# Shaping a minibinder against a Cap4-like endonuclease domain protein

The target is a CD-NTase associated protein 4-like DNA endonuclease domain-containing protein from Bacteroidota, possibly just one domain of it: MMIKRIKSHKVLADFVEDTCCENEICVTFDDGISSSDYVIIKVDNYYNSLNIEERPASIDCLIIRKCIKTGYGLTLVELKKTDTGKGFEVENMQEKFKTTLYDFMKNRFKNPLDINYSEIKLFFVSRQEIHKRDLGLKMEVLINTRFRFNDRTLMIIPKMPTPTIKNCYS

The starting design is an 80-residue minibinder: MRRRRRIVVERIISREDREGLSPEEIREVIDDARGDVMDFLGLLLHNIDLRLFKDVRVRISERREGDDLVVELEIDLELR

A model of the two together, with the target as the first chain:
Amino acid sequence: MMIKRIKSHKVLADFVEDTCCENEICVTFDDGISSSDYVIIKVDNYYNSLNIEERPASIDCLIIRKCIKTGYGLTLVELKKTDTGKGFEVENMQEKFKTTLYDFMKNRFKNPLDINYSEIKLFFVSRQEIHKRDLGLKMEVLINTRFRFNDRTLMIIPKMPTPTIKNCYS
Amino acid sequence: MRRRRRIVVERIISREDREGLSPEEIREVIDDARGDVMDFLGLLLHNIDLRLFKDVRVRISERREGDDLVVELEIDLELR
Repeated sequence: MMIKRIKSHKVLADFVEDTCCENEICVTFDDGISSSDYVIIKVDNYYNSLNIEERPASIDCLIIRKCIKTGYGLTLVELKKTDTGKGFEVENMQEKFKTTLYDFMKNRFKNPLDINYSEIKLFFVSRQEIHKRDLGLKMEVLINTRFRFNDRTLMIIPKMPTPTIKNCYS
Repeated sequence: MRRRRRIVVERIISREDREGLSPEEIREVIDDARGDVMDFLGLLLHNIDLRLFKDVRVRISERREGDDLVVELEIDLELR
């Protein structure tokens, strides 16, 4: 049982949390999804715990949930506070998803994370104000970035706070 | 200082995304992808000053690319 294995994993268990929230920016789950059927890993907390001089950038939350029939759905979540006028850096956001997909999941924690998921979503969750100063140019570049994983082409989906993670049917 | 801006957003639904699903479930996957591109449209339109544009055209379409289904949002903006 993958979810139980993660929650009891020698290293990953230390980074499992009950919620995916940062500075009032959160993700929620559809009412039909039991807490025993998902796990939330705080990936940025893992990399911040490493005793290295230059830590890789990573996303905030990696979420795995059991699908209705069989298999598992994966959701990667970057939460970005927008109370400043600074916005975001496209290359930094791209790096966060790359590090999580290719280093965290495919290298460091290949067991148990490198499986064939039935659904994969990449969320960038922010308030609208983050996009005002660039007239949507940074967002356009970001959402057209492509990642290859599980023989899929993945693309980042912008979301308003607080998106709901839905059931996967597989 | 005339400018047209074309923005294209795609959501790709692979064969793997559809494996083992009924036709009704596949429709829901497609509808979810359509919702994702519509959410982007909402974010874009909220963040631009529409008074700067004399024309805004929006098209959502679906197509096949090999074994993939592609939901595409195309937005054409023409400056005044």

The site on the target has a hydrophobic patch, including M139, I143, M155, I157 and P158, bordered by charged residues such as K69, K121, E140, R146, R152 and K159. The binder meets it with its first strand, its first helix and the loop between them.

Every structure and binding effect here is computed, and none has been measured. Each mutant is compared with the parent sequence, meaning the best design so far.

## The strand and its neighboring loop

Assuming the E10→R mutant were built, would it bind better than the parent sequence? Probably not; it is predicted to fall far short. On the binder's strand, E10 forms a salt bridge with target R146. Arginine would put two positive charges together, which may be why the mutant has no reliable bound structure.

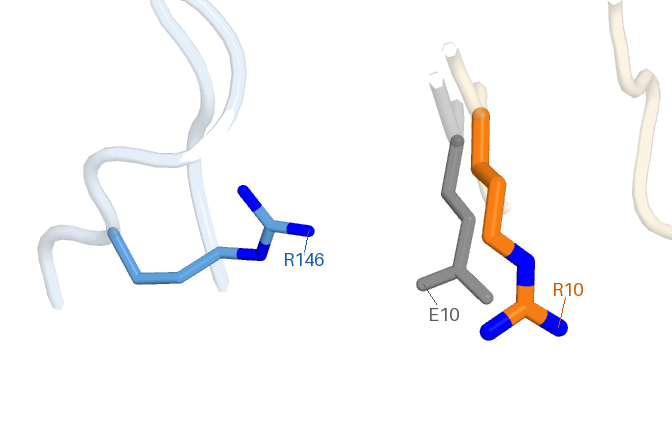
E10→R beside target R146, with the old side chain gray, the new one orange and the target blue. Throughout, dashed lines are the polar contacts of just the one model drawn; only those that persist from model to model count as bonds in the text.

I'm tempted to skip G20→W. Would I miss a better binder? No, predicted binding drops sharply. G20 sits in the binder's loop without a lasting target contact, and the mutant cannot be placed with confidence. The loop may need glycine's flexibility or small size.

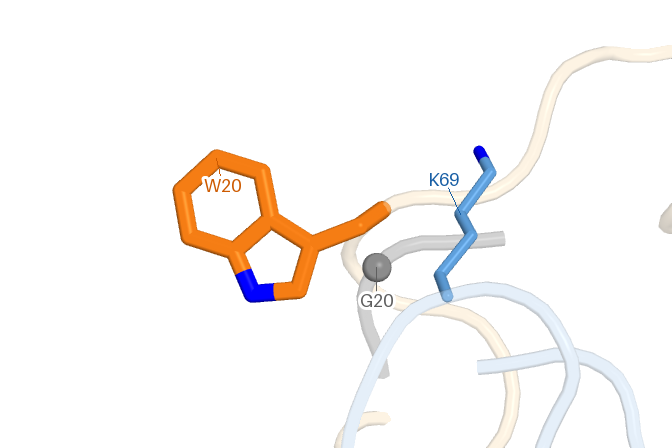
G20→W near target K69.

Does R11→L with N47→G improve or worsen binding? The prediction is that it worsens it. The binder's R11 hydrogen-bonds to the backbone of target I143 and I156 and lies against M155 and I157, while N47 on the binder's helix meets target H131. Neither replacement keeps these contacts, and the binder docks differently.

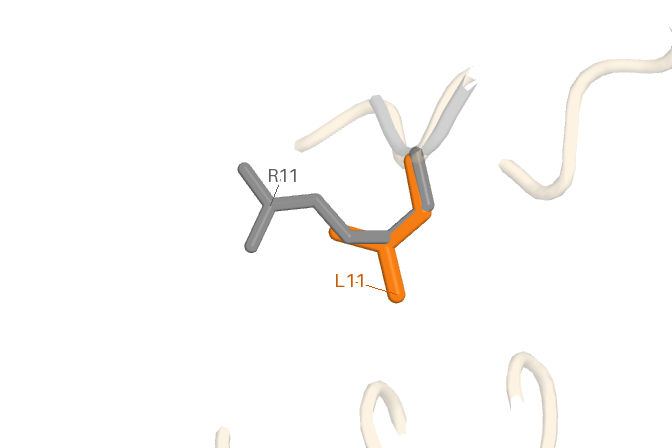
R11→L, with the old binder superimposed on the new pose.

Would a mutant carrying V9→A and R11→M beat the parent sequence? Probably not; weaker binding is expected. Methionine still rests on target M155 and I157 but cannot supply arginine's hydrogen bonds. Alanine hardly reaches target I143, which valine covers, and binder F40 loses target M139. Either strand mutation could be responsible.

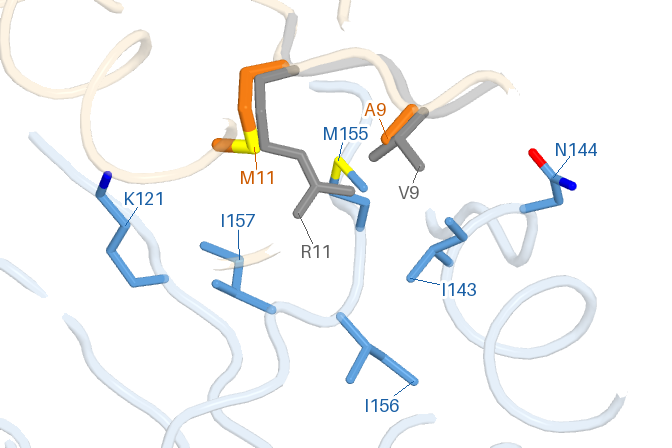
V9→A and R11→M among target I143, M155, I156 and I157.

Would leaving out D17→K with L21→W cost us a better binder? No, modelled binding is far worse, with no dependable pose. In the binder's loop, D17 makes a salt bridge with target R152, and L21 grazes target S170. Charge reversal is a plausible culprit, though tryptophan's bulk may contribute.

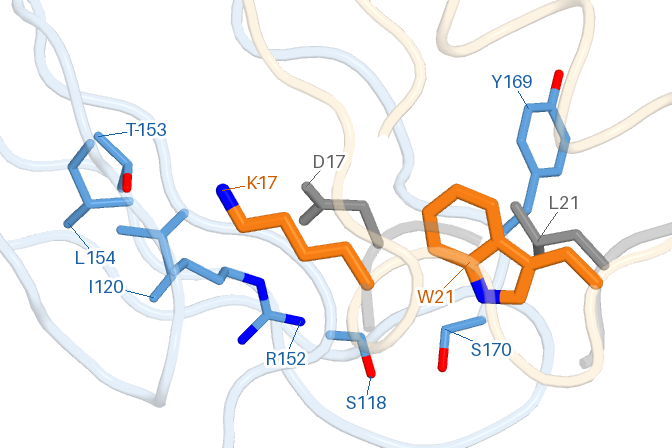
D17→K and L21→W, overlaid on the parent's pose, near target R152, Y169 and S170.

## The helix end and the strand

Does S14→A with L43→V help or hurt? Neither; the prediction looks neutral. The binder's loop loses a faint contact with target R152. On the helix, valine keeps target P158 but trades Q128 and M160 for K159. Elsewhere, the loop gains contacts with target K69 while the salt bridge to target R146 disappears, so gains and losses may cancel.

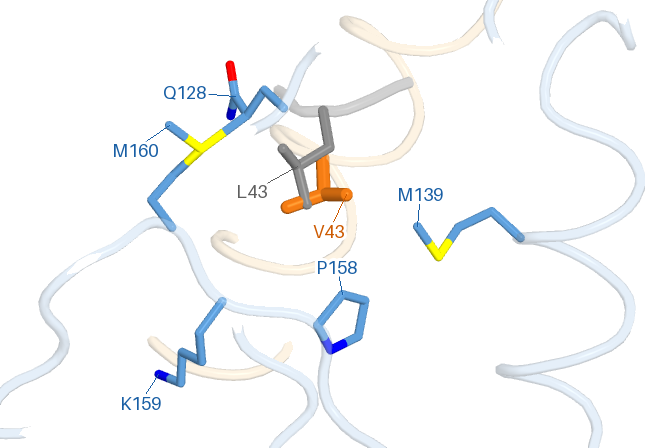
L43→V with target Q128, M139, P158, K159 and M160.

If we built R6→K, would it outdo the parent sequence? Probably not; they are predicted to be even. Both side chains at this strand position are positive, and both only brush target E140.

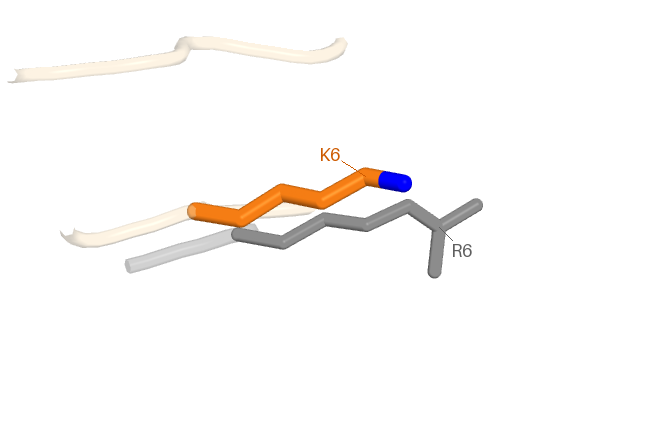
R6→K on the binder's strand.

Suppose I pass over L43→I with N47→A. Am I missing a better binder? Yes, predicted binding is far better, and this mutant becomes the parent sequence. Isoleucine gives up target Q128, keeps P158 and M160, and adds H131, M139 and K159. Alanine still sits against target H131. Isoleucine branches closer to the backbone than leucine and may fit this largely hydrophobic surface more snugly, but the credit belongs to the pair.

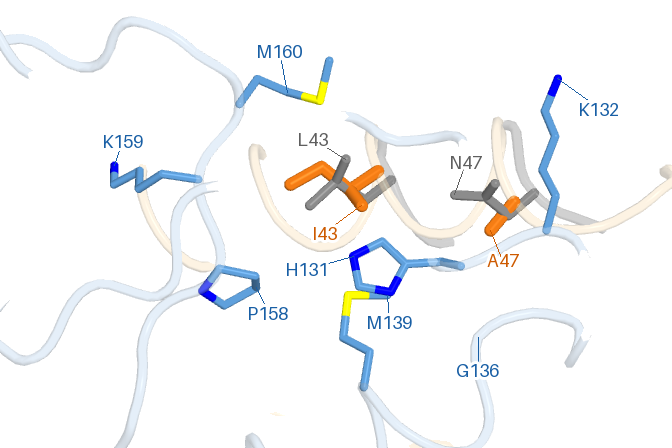
L43→I and N47→A with target H131, M139, P158, K159 and M160.

Is V8→I good or bad for binding? Neither, by computation. Valine and isoleucine alike only skim target N144 from the strand, so the extra carbon seems to have little to do.

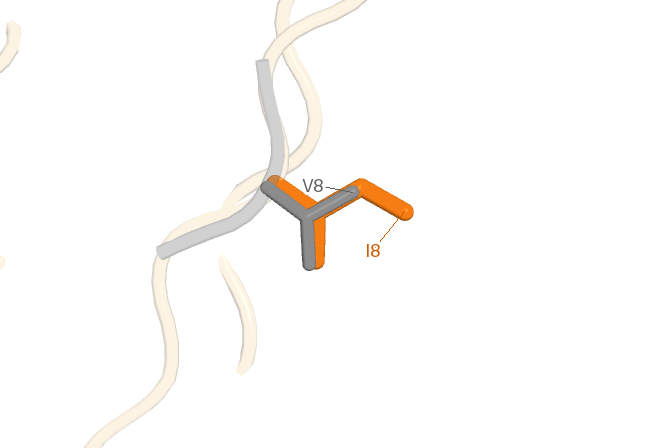
V8→I on the binder's strand.

Would V9→H with E16→M make a stronger binder? Probably not; it is expected to fall short. Methionine removes a negative charge near target D151, but histidine fails to keep valine's contact with target I143. The binder shifts, losing contacts with target L137 and T153 and the salt bridge to R146. This mutant alone cannot separate the two mutations.

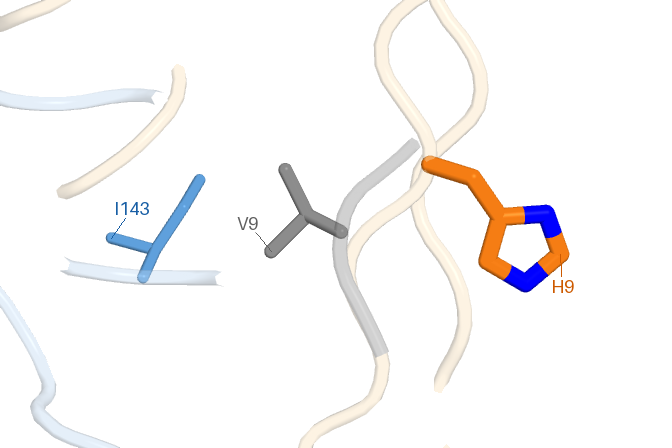
V9→H beside target I143.

## The charged rim

Can I drop E25→D with A47→L without losing a better binder? Yes, computed binding declines steeply. On the binder's helix, the shorter aspartate keeps the salt bridge to target K69 but loses Y169. Leucine adds target M139 to its contact with H131, yet binder R5 and I7 lose contacts with target L135, L137 and E140. The larger side chain may be nudging the strand away, though either mutation could do the damage.

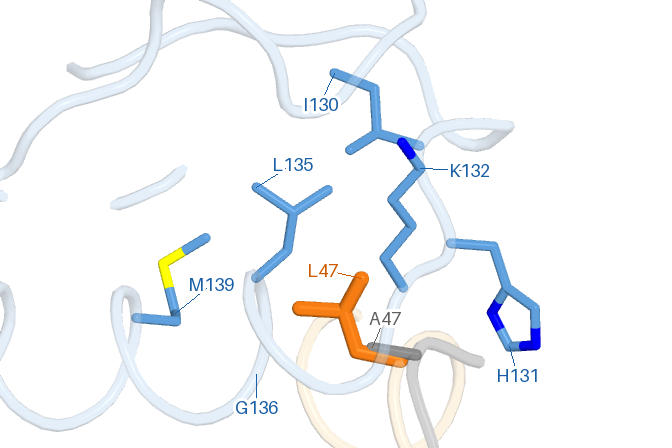
A47→L near target H131, L135 and M139.

What do R5→Q and E25→W together do to binding? They are predicted to make it much worse. The binder's R5 hydrogen-bonds to the backbone of target L135, leans on L137 and pairs with E140, and neutral glutamine keeps none of this. Tryptophan still touches target Y169 but cannot form the salt bridge with K69. Losing charge pairs in two places probably explains the decline.

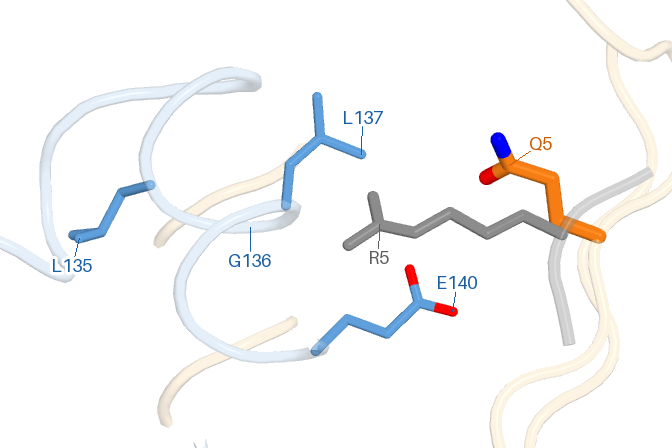
R5→Q with target L135, G136, L137 and E140.

Assuming D32→S were made, would it beat the parent sequence? Most likely not; it is modelled as far weaker. From the binder's helix, D32 forms salt bridges with target K121 and K166, whereas serine offers only a hydrogen bond to K121. These lysines appear to want a negative charge.

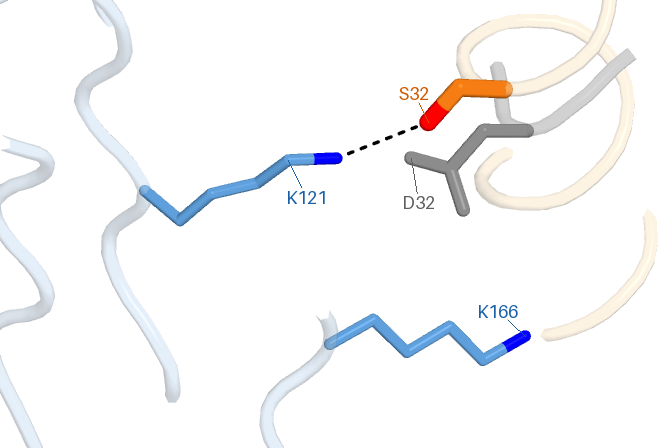
D32→S with target K121 and K166.

## The strand along the hydrophobic patch

I'm tempted to skip V9→H on its own. Would that mean missing a better binder? Yes, it is predicted to bind better, and it becomes the parent sequence. Histidine lies against target I143 just as valine does, so the contacts don't explain the gain. The same mutation on the same parent fares worse alongside E16→M, which points to the methionine, or the combination, as the earlier problem.

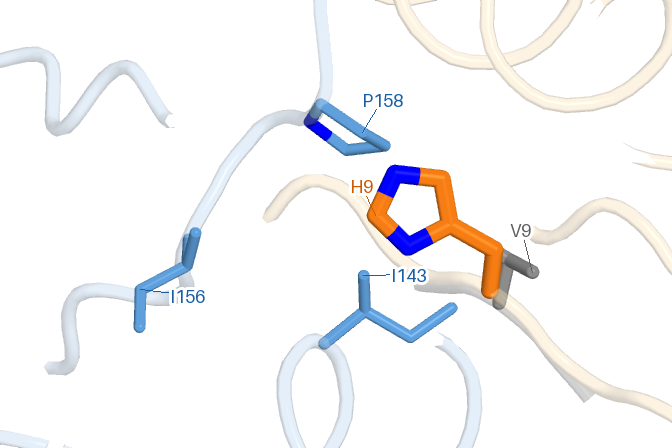
V9→H with target I143, I156 and P158.

Does H9→F with E19→K strengthen or weaken binding? Neither; it is predicted to be about level. Phenylalanine keeps target I143 and adds I157, while lysine in the loop loses a glancing contact with target S170. Binder E16 gains a backbone hydrogen bond to target R152, but binder I48 loses target L135, perhaps evening things out.

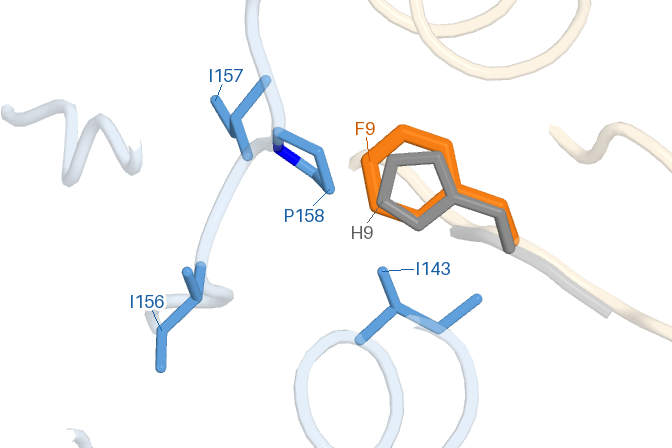
H9→F with target I143, I156, I157 and P158.

Would an I12→L mutant come out ahead? Probably not; its expected binding is weaker. The binder's I12 spans target T153 and M155, while leucine reaches only T153. The binder's helix also loses contacts with target Y169 and Q128. The two side chains are the same size, so shape is the likely cause.

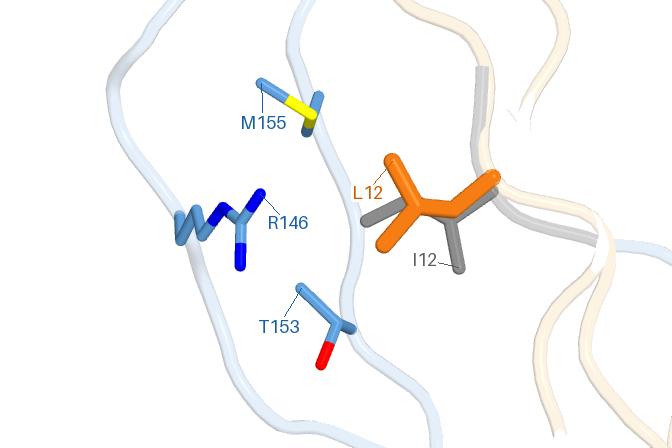
I12→L with target R146, T153 and M155.

## The whole interface

The best design carries V9→H, L43→I and N47→A. It is predicted to bind far better than the starting design, through a confidently modelled interface.

Its sequence is: MRRRRRIVHERIISREDREGLSPEEIREVIDDARGDVMDFLGILLHAIDLRLFKDVRVRISERREGDDLVVELEIDLELR

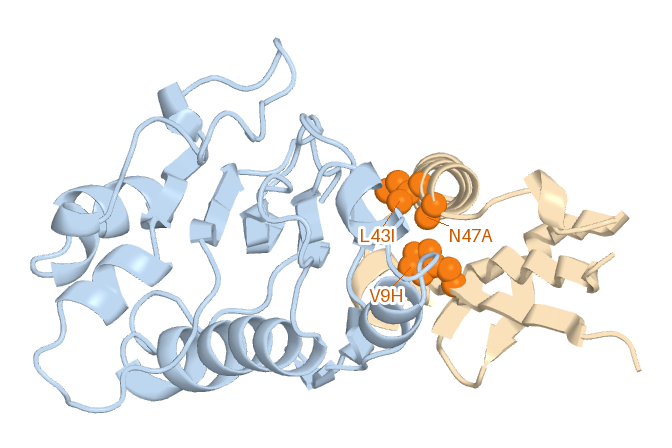
The final complex, with the target pale blue, the binder pale orange and side chains that differ from the start as orange spheres.

What does this target want from a binder? At the end of the binder's helix, the predictions favor I43 paired with a small A47, facing target H131, M139 and P158 through M160, with binder F40 on the same patch. On the binder's strand, they favor isoleucine at 12 and a ring at 9 against target I143: histidine, or possibly phenylalanine.

Around that core, they favor keeping complementary charges: binder R5 for target E140, and acidic binder residues at 10, 17, 25 and 32 for target R146, R152, K69 and K121, respectively. The evidence is cleanest at 10 and 32, each changed alone. Binder positions 6 and 8 tolerate conservative swaps.

The predictions argue against reversing or removing those charges, and against tryptophan in place of binder G20. Replacing binder R11 or E16 with a hydrophobic residue, or enlarging A47 to leucine, also looks risky, although those warnings come only from paired mutations.